# Designing a minibinder, mutation by mutation

The target is a carboxypeptidase regulatory-like domain-containing protein from Planctomycetaceae.

Target sequence: METPEKPADTASVSGKVTLNGSPVTSGQVGLYSVDYGTLIQGDLDKKGEFTIADPVAPGDYQVFFIGTKGMPDKYISETSSDYIVTVKDEANQLTIDIKS

Starting binder: RVRVQMMGNNGEKNVRDRFDVDVDELSEETVLEIAEEVVERLMDRFGDADNLDDYDYEYTYRFRKGFVPVSIEGRNRKTGEIDYYFFAVLKLLN

Folding the sequences together gives this model.
């Protein structure tokens, strides 16, 4: 696969994270682009919601977590995560539902 | 040359940083050397550099095409709990 040229950071991203249907209310969510080699992150609030403060380049991002409790091991390290979300060139409201 | 983007959490604060290393390849040896520098820099960003030797650091990484994601857990030697969660992406620049 050829590495795509990175587009401008024109998207906004927010979302909600659940684990087995329950909000994940502490720690960080990380979004990592294998295509761009970039890392962006957001804090999880009391509702399990996050907002990425900076504009985001559209593309595919691997999802992983840092500082969360009860999260399956494959999602607490980018090395093992296979959960991918797509950021579109618009305002994105992501629903990230993790099952253990 | 390798570009490093990194982030960390110590249970209270989130930190992030970036640096470049003058290394021409990513091997198991160079990845671990860079990962140790990640630990040092993030511990400094937390203001916890004096505690660096109080933890055992566990490294997990996987070689990908042109980059290496590295996860690091800092386990407190006294309590056995993981107090630090670090993540870095080491990207080979040509």
């Amino acid at each position: 696969m050829e590495t795509p040229e990175k587009p401008a950071d024109t998207a906004s991203v927010s979302g909600k994270v659940t684990l087995n249907g329950s909000p994940v209310t502490s720690g960080q969510v990380g979004l990592y682009s294998v295509d761009y080699g970039t890392l962006i992150q957001g804090d999880l609030d009391k509702k399990g919601e996050f907002t990425i403060a900076d504009p985001v380049a559209p593309g595919d991002y691997q999802v992983f977590f840092i500082g969360t409790k009860g999260m399956p091991d494959k999602y607490i390290s980018e090395t093992s995560s296979d959960y991918i979300v797509t950021v579109k060139d618009e305002a994105n409201q992501l629903t990230i539902d993790i099952k253990s | 040359r390798v570009r490093v983007q990194m982030m960390g959490n110590n249970g209270e604060k989130n930190v992030r940083d970036r640096f470049d290393v003058d290394v021409d390849e990513l091997s198991e040896e160079t990845v671990l050397e860079i990962a140790e520098e990640v630990v040092e820099r993030l511990m400094d960003r937390f203001g916890d550099a004096d505690n660096l030797d109080d933890y055992d650091y566990e490294y997990t990484y996987r070689f990908r095409k042109g980059f290496v994601p590295v996860s690091i857990e800092g386990r407190n030697r006294k309590t056995g709990e993981i107090d630090y969660y670090f993540f870095a992406v080491l990207k080979l620049l040509n």

All structures and binding outcomes here are computed predictions, so experiments might show something different.

## Trial 1: F67H

Q: What does F67H, in the binder's fourth strand, do?

A: The mutant is predicted to bind far better and becomes the incumbent, the design that the next mutations build on. The starting binder has no reliable placement, whereas H67 rests against target Y32, V34 and G37 and hydrogen-bonds to Y32. That bond, which phenylalanine's ring cannot make, probably helps anchor the binder.

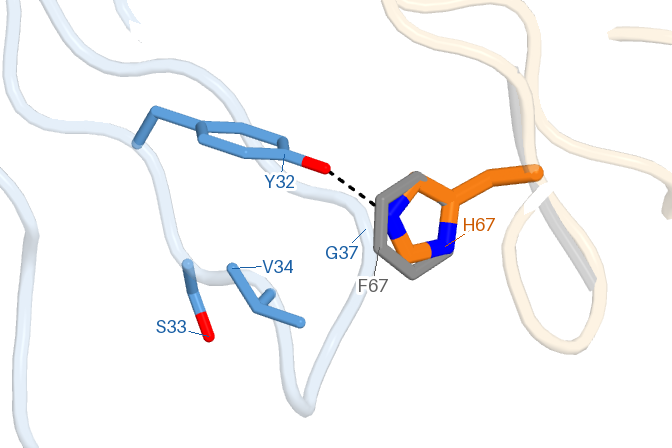
F67H near target Y32, V34 and G37, with the old binder overlaid on the new pose (old side chain gray, new orange, target blue). In every panel, a dashed line is a polar contact in that particular model; the text goes by what most predictions agree on, which may be fewer bonds.

## Trial 2: Q5R, G8N, R16I

Q: How does the binder fare with Q5R, G8N and R16I in its first two strands?

A: It is predicted to bind far worse, so the incumbent stays. Before, binder Q5 hydrogen-bonds to the target's L39 backbone, G8's backbone bonds to target Q28, and R16 bonds to target Q28 and forms a salt bridge with D43. Afterward no dependable pose remains, and no single mutation can be blamed.

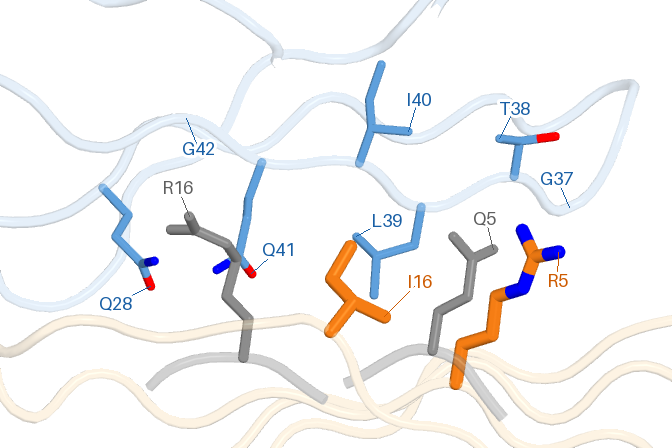
R16I and Q5R beside target Q28, L39 and Q41.

## Trial 3: R64Q

Q: What follows from R64Q in a binder loop?

A: Predicted binding is about the same, and R64 stays. Arginine hydrogen-bonds to target Y32 and lies against V34, while glutamine only grazes both. These contacts therefore seem dispensable.

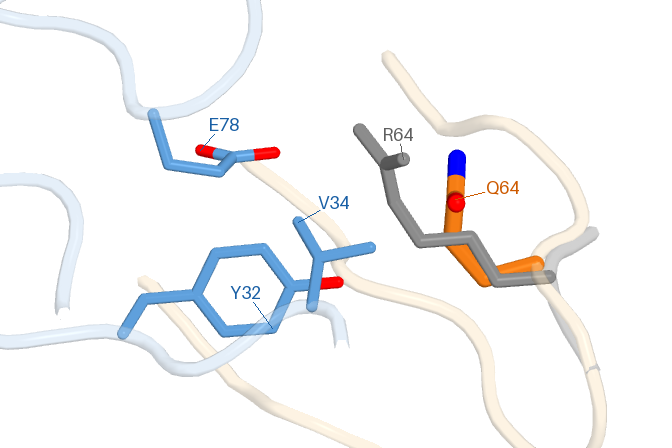
R64Q with target Y32, V34 and E78.

## Trial 4: M7I, V15Y, H67L

Q: What happens with the binder strand mutations M7I, V15Y and H67L?

A: This variant is predicted to bind far worse and is dropped. It cannot be placed with confidence. In the incumbent, M7 nestles among target Q28, L39, Q41, F64 and I66, while V15 skims Q28. Branched isoleucine may fit less well than flexible methionine, and leucine cannot keep histidine's bond to target Y32, but these effects are not separated.

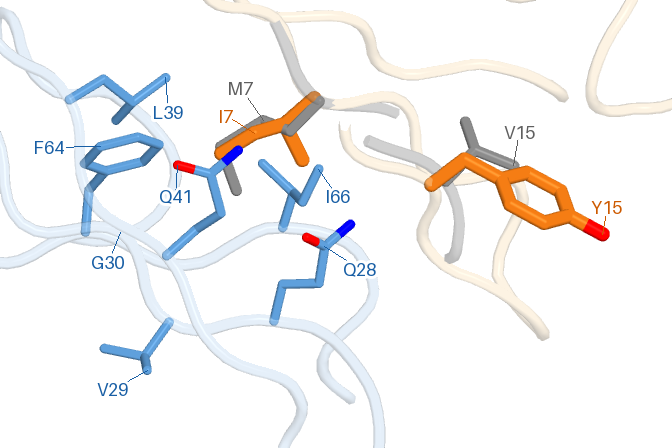
M7I and V15Y, overlaid on the earlier pose, near target Q28, L39 and F64.

## Trial 5: F87W

Q: How does F87W, in the binder's fifth strand, compare?

A: It is predicted to bind worse, so F87 remains. Phenylalanine contacts target L39, F64 and E78. Tryptophan also reaches target Y32 and I66, but binder V89 loses its contact with L39. The larger ring may disturb its neighbor's fit.

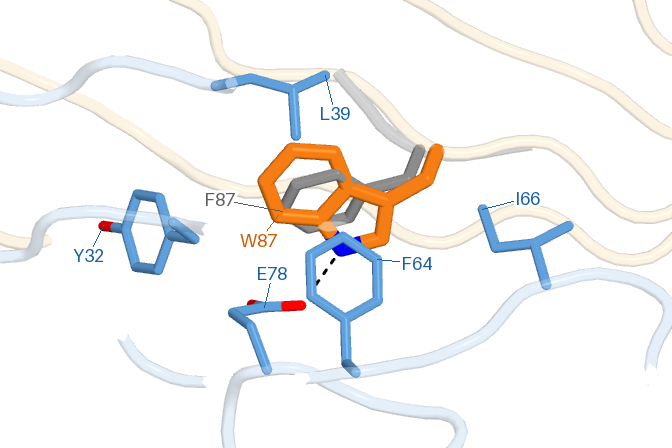
F87W among target Y32, L39, F64, I66 and E78.

## Trial 6: Y85E

Q: What about Y85E on the same strand?

A: With glutamate the design is predicted to bind better, and it becomes the incumbent. Tyrosine only brushes target I66. Glutamate sits against I66 and hydrogen-bonds to the target's G67 backbone, plausibly securing this edge of the interface.

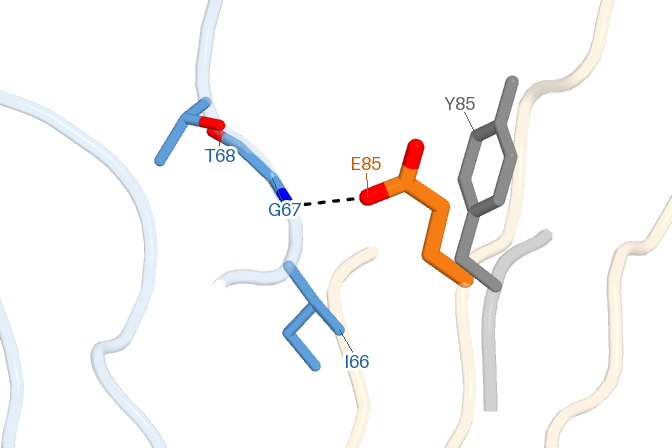
Y85E beside target I66, G67 and T68.

## Trial 7: R16S, L52E, K65R

Q: What comes of combining R16S, L52E and K65R in the binder?

A: The combination is predicted to bind better, and all three carry forward. Binder S16 gives up arginine's links to target Q28 and D43 and hydrogen-bonds to Q41. Helix position 52 has no lasting target contact either way, and loop residue R65, like the lysine before it, only grazes the target's N-terminus. Serine's new bond may explain the gain, though the trial does not isolate it.

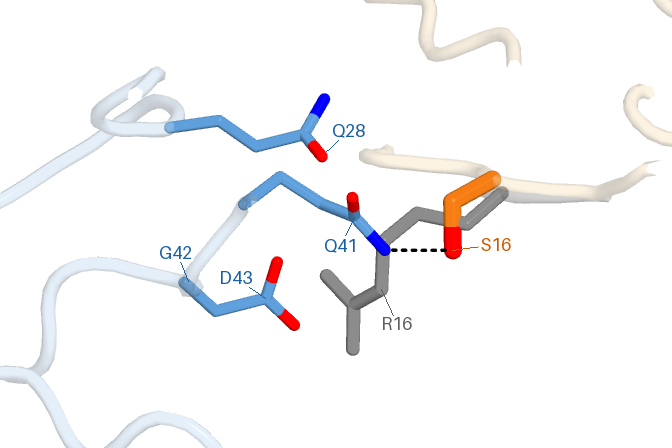
R16S near target Q28, Q41 and D43.

## Trial 8: E36R, D53Y, Y57F

Q: What do E36R and D53Y in the binder's helices do alongside Y57F in its third strand?

A: They leave predicted binding about level and are not kept. None of these positions engages the target consistently, before or after.

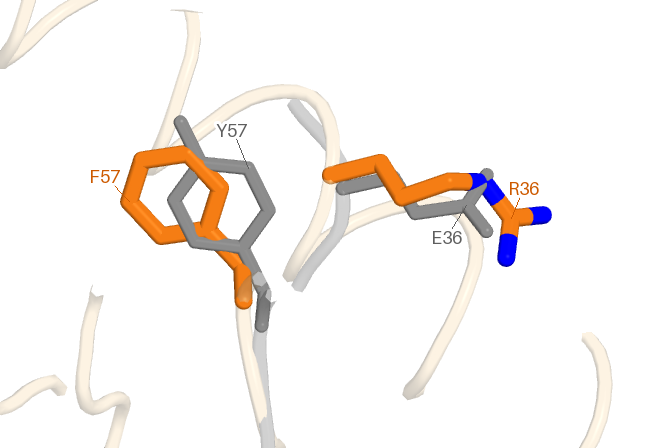
E36R and Y57F, with no target residue close enough to draw.

## Trial 9: V23A, N51K, T60H

Q: How do the binder mutations V23A, N51K and T60H fare?

A: The variant is predicted to bind about as well as the incumbent, which stays. These loop, helix and strand positions, respectively, remain outside the interface.

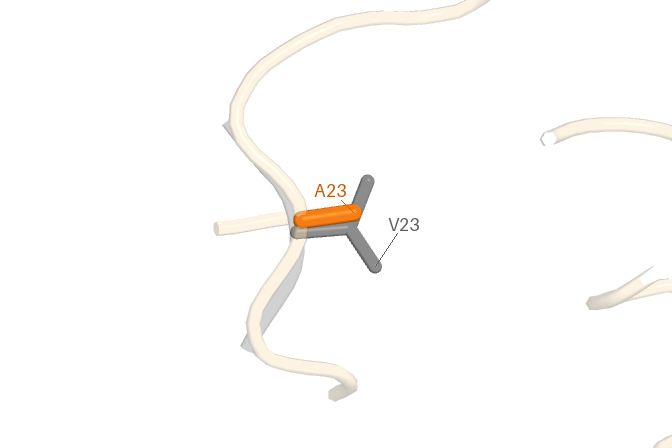
V23A, with no target residue in drawing range.

## Trial 10: N51K, D53Y, I82V

Q: What if N51K and D53Y, in the binder's second helix, accompany the loop mutation I82V?

A: Little changes in predicted binding, and the incumbent holds. Neither the old nor the new side chains keep contact with the target.

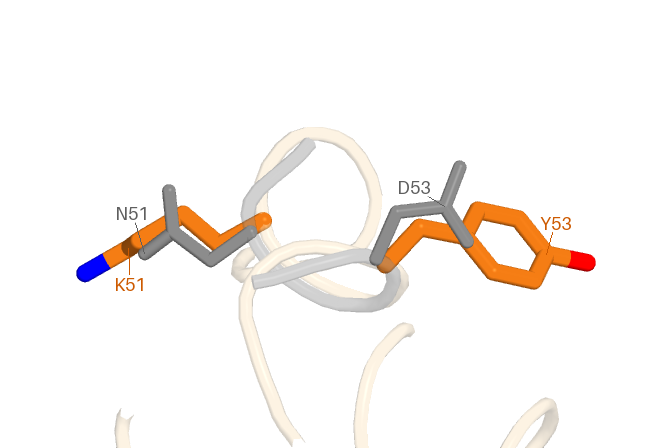
N51K and D53Y, with no target residue nearby.

## Trial 11: Q5N, E85A, F87L

Q: What happens when Q5N, E85A and F87L shrink three side chains on the binder's strands?

A: The result is predicted to bind far worse and is discarded. Binder N5 loses the bond to the target's L39 backbone, and A85 loses the one to its G67 backbone. L87 keeps target L39 and F64 but misses E78, and binder M7 slips off F64. The shorter side chains probably lack reach, though each one's share is unknown.

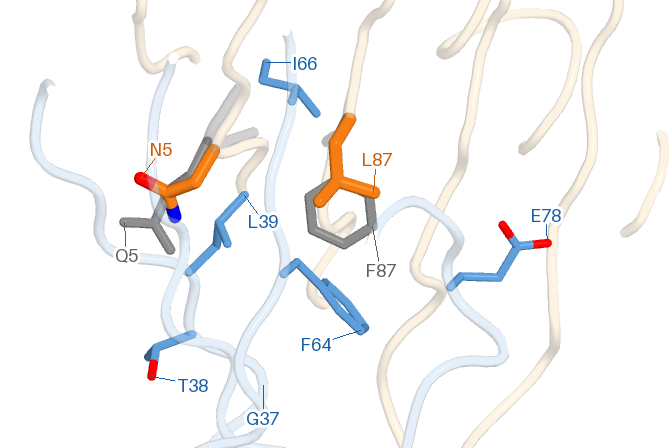
F87L and Q5N with target L39, F64 and E78.

## Trial 12: V21S

Q: What is the effect of V21S in the binder's second strand?

A: Predicted binding is essentially unchanged, so V21 stays. Neither residue makes a stable contact with the target.

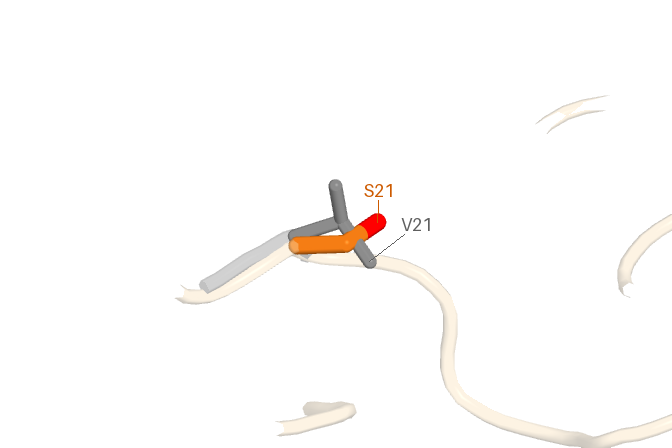
V21S, with no target residue near enough to show.

## Trial 13: N9S, H67F, E85Y

Q: How does the binder respond to the strand mutations N9S, H67F and E85Y?

A: It is predicted to bind far worse, and the incumbent remains. Binder F67 touches the same residues as histidine but lacks the bond to target Y32. S9 and Y85 keep target I66 and lose G67. Elsewhere, binder Q5 and R64 stop resting against target L39 and V34, respectively, and G8 loses its bond to Q28. Reversing two earlier gains probably contributes, while the role of N9S is unresolved.

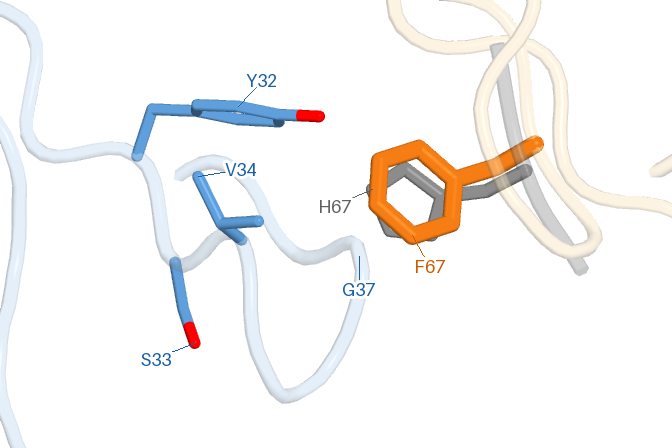
H67F beside target Y32, V34 and G37.

## Trial 14: S27T

Q: What does S27T do in a binder loop?

A: The two versions are predicted to bind about equally, and serine is retained. The position lies outside the interface in both.

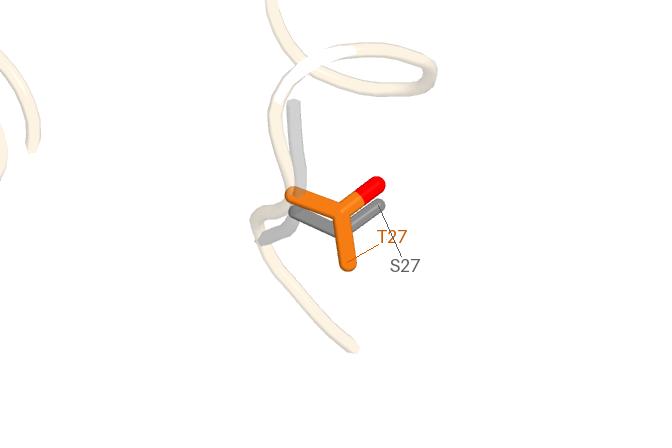
S27T, with no target residue close by.

## Trial 15: H67Q, V89Y, K91Q

Q: What results from H67Q, V89Y and K91Q in the binder's fourth and fifth strands?

A: This design is predicted to bind far worse and is set aside. Its placement becomes uncertain. In the incumbent, H67 bonds to target Y32, V89 fits against target Y32, G37 and L39, and K91 bonds to the target's Y36 backbone. Tyrosine may crowd valine's site, or the glutamines may miss the bonding geometry.

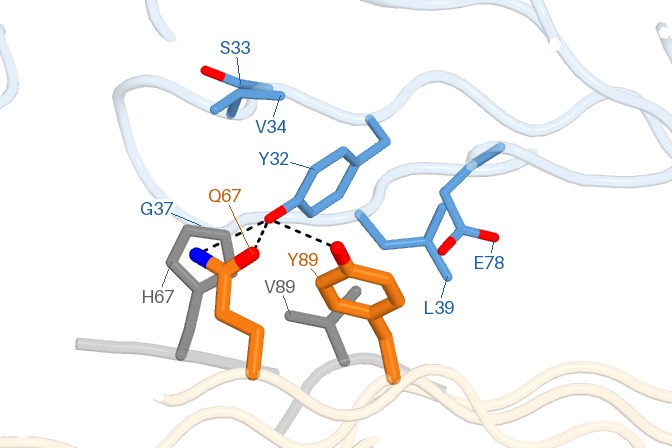
V89Y and H67Q near target Y32, V34, G37 and L39.

## Trial 16: T60H

Q: How does T60H, in the binder's third strand, behave alone?

A: It makes no appreciable difference to predicted binding and is not adopted. Neither side chain has a persistent partner on the target.

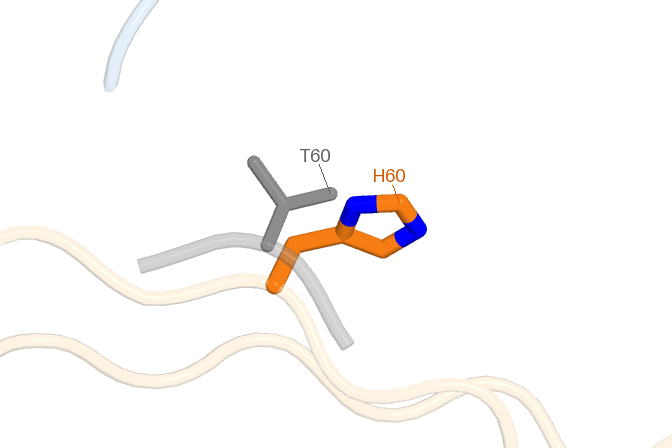
T60H, with no target residue close enough to appear.

## Trial 17: R18L, R65V, V89I

Q: What do the binder's strand mutations R18L and V89I do together with loop mutation R65V?

A: The variant is predicted to bind far worse, leaving the incumbent in place. No convincing pose emerges. Beforehand, binder R18 is outside the interface and R65 only brushes target T3, whereas V89 meets target Y32, G37 and L39. Extra bulk at 89 is a plausible cause, consistent with trial 15, but is never tested alone.

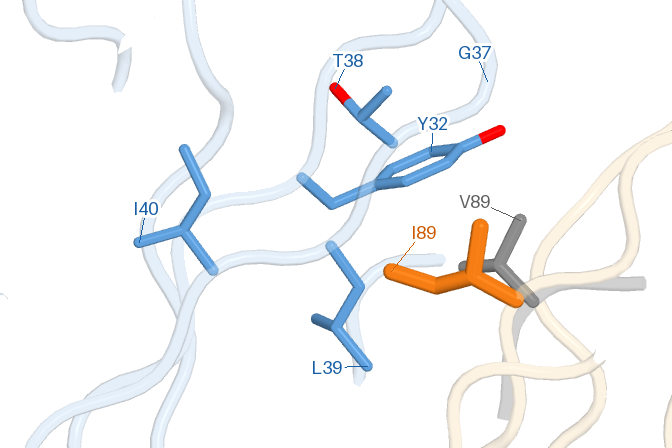
V89I, overlaid on the earlier pose, beside target Y32, G37 and L39.

## The final design

The best design is the incumbent from trial 7, carrying R16S, L52E, K65R, F67H and Y85E. It is predicted to bind far better than the start, with a confidently modelled interface.

Final binder: RVRVQMMGNNGEKNVSDRFDVDVDELSEETVLEIAEEVVERLMDRFGDADNEDDYDYEYTYRFRRGHVPVSIEGRNRKTGEIDYEFFAVLKLLN

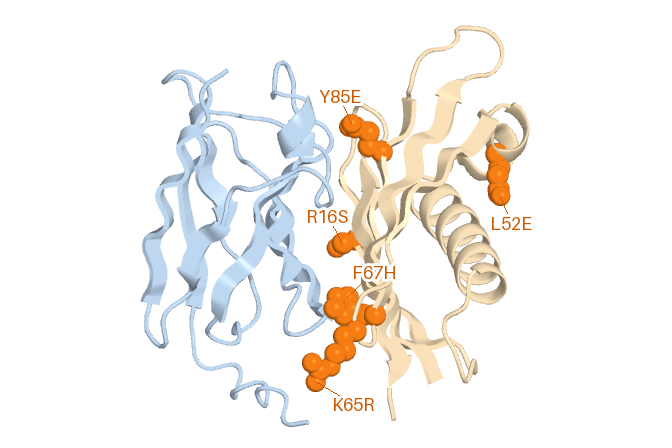
The final complex, with the target pale blue, the binder pale orange and side chains that differ from the start as orange spheres.

## What this target wants from a binder

The predictions favor a close-fitting hydrophobic center: flexible M7, aromatic F87 and small V89 on the binder together cover target L39, F64 and I66. Beside them, binder P69 rests against target Y32 and E78.

Around that center they favor well-placed hydrogen bonds. The clearest evidence is for binder H67, a polar ring bonding to target Y32, and E85, an acceptor reaching the target's G67 backbone. Binder Q5 and K91 reach the target backbone at L39 and Y36. Binder G8 bonds through its backbone to target Q28, N14 bonds to target G27 and D43, and small, polar S16 to target Q41.

The predictions argue against tryptophan at binder position 87 and phenylalanine at 67. Combined trials also suggest avoiding more bulk at 89 and shorter side chains at 5, 85 and 87. Mutations confined to positions outside the interface bring little predicted change.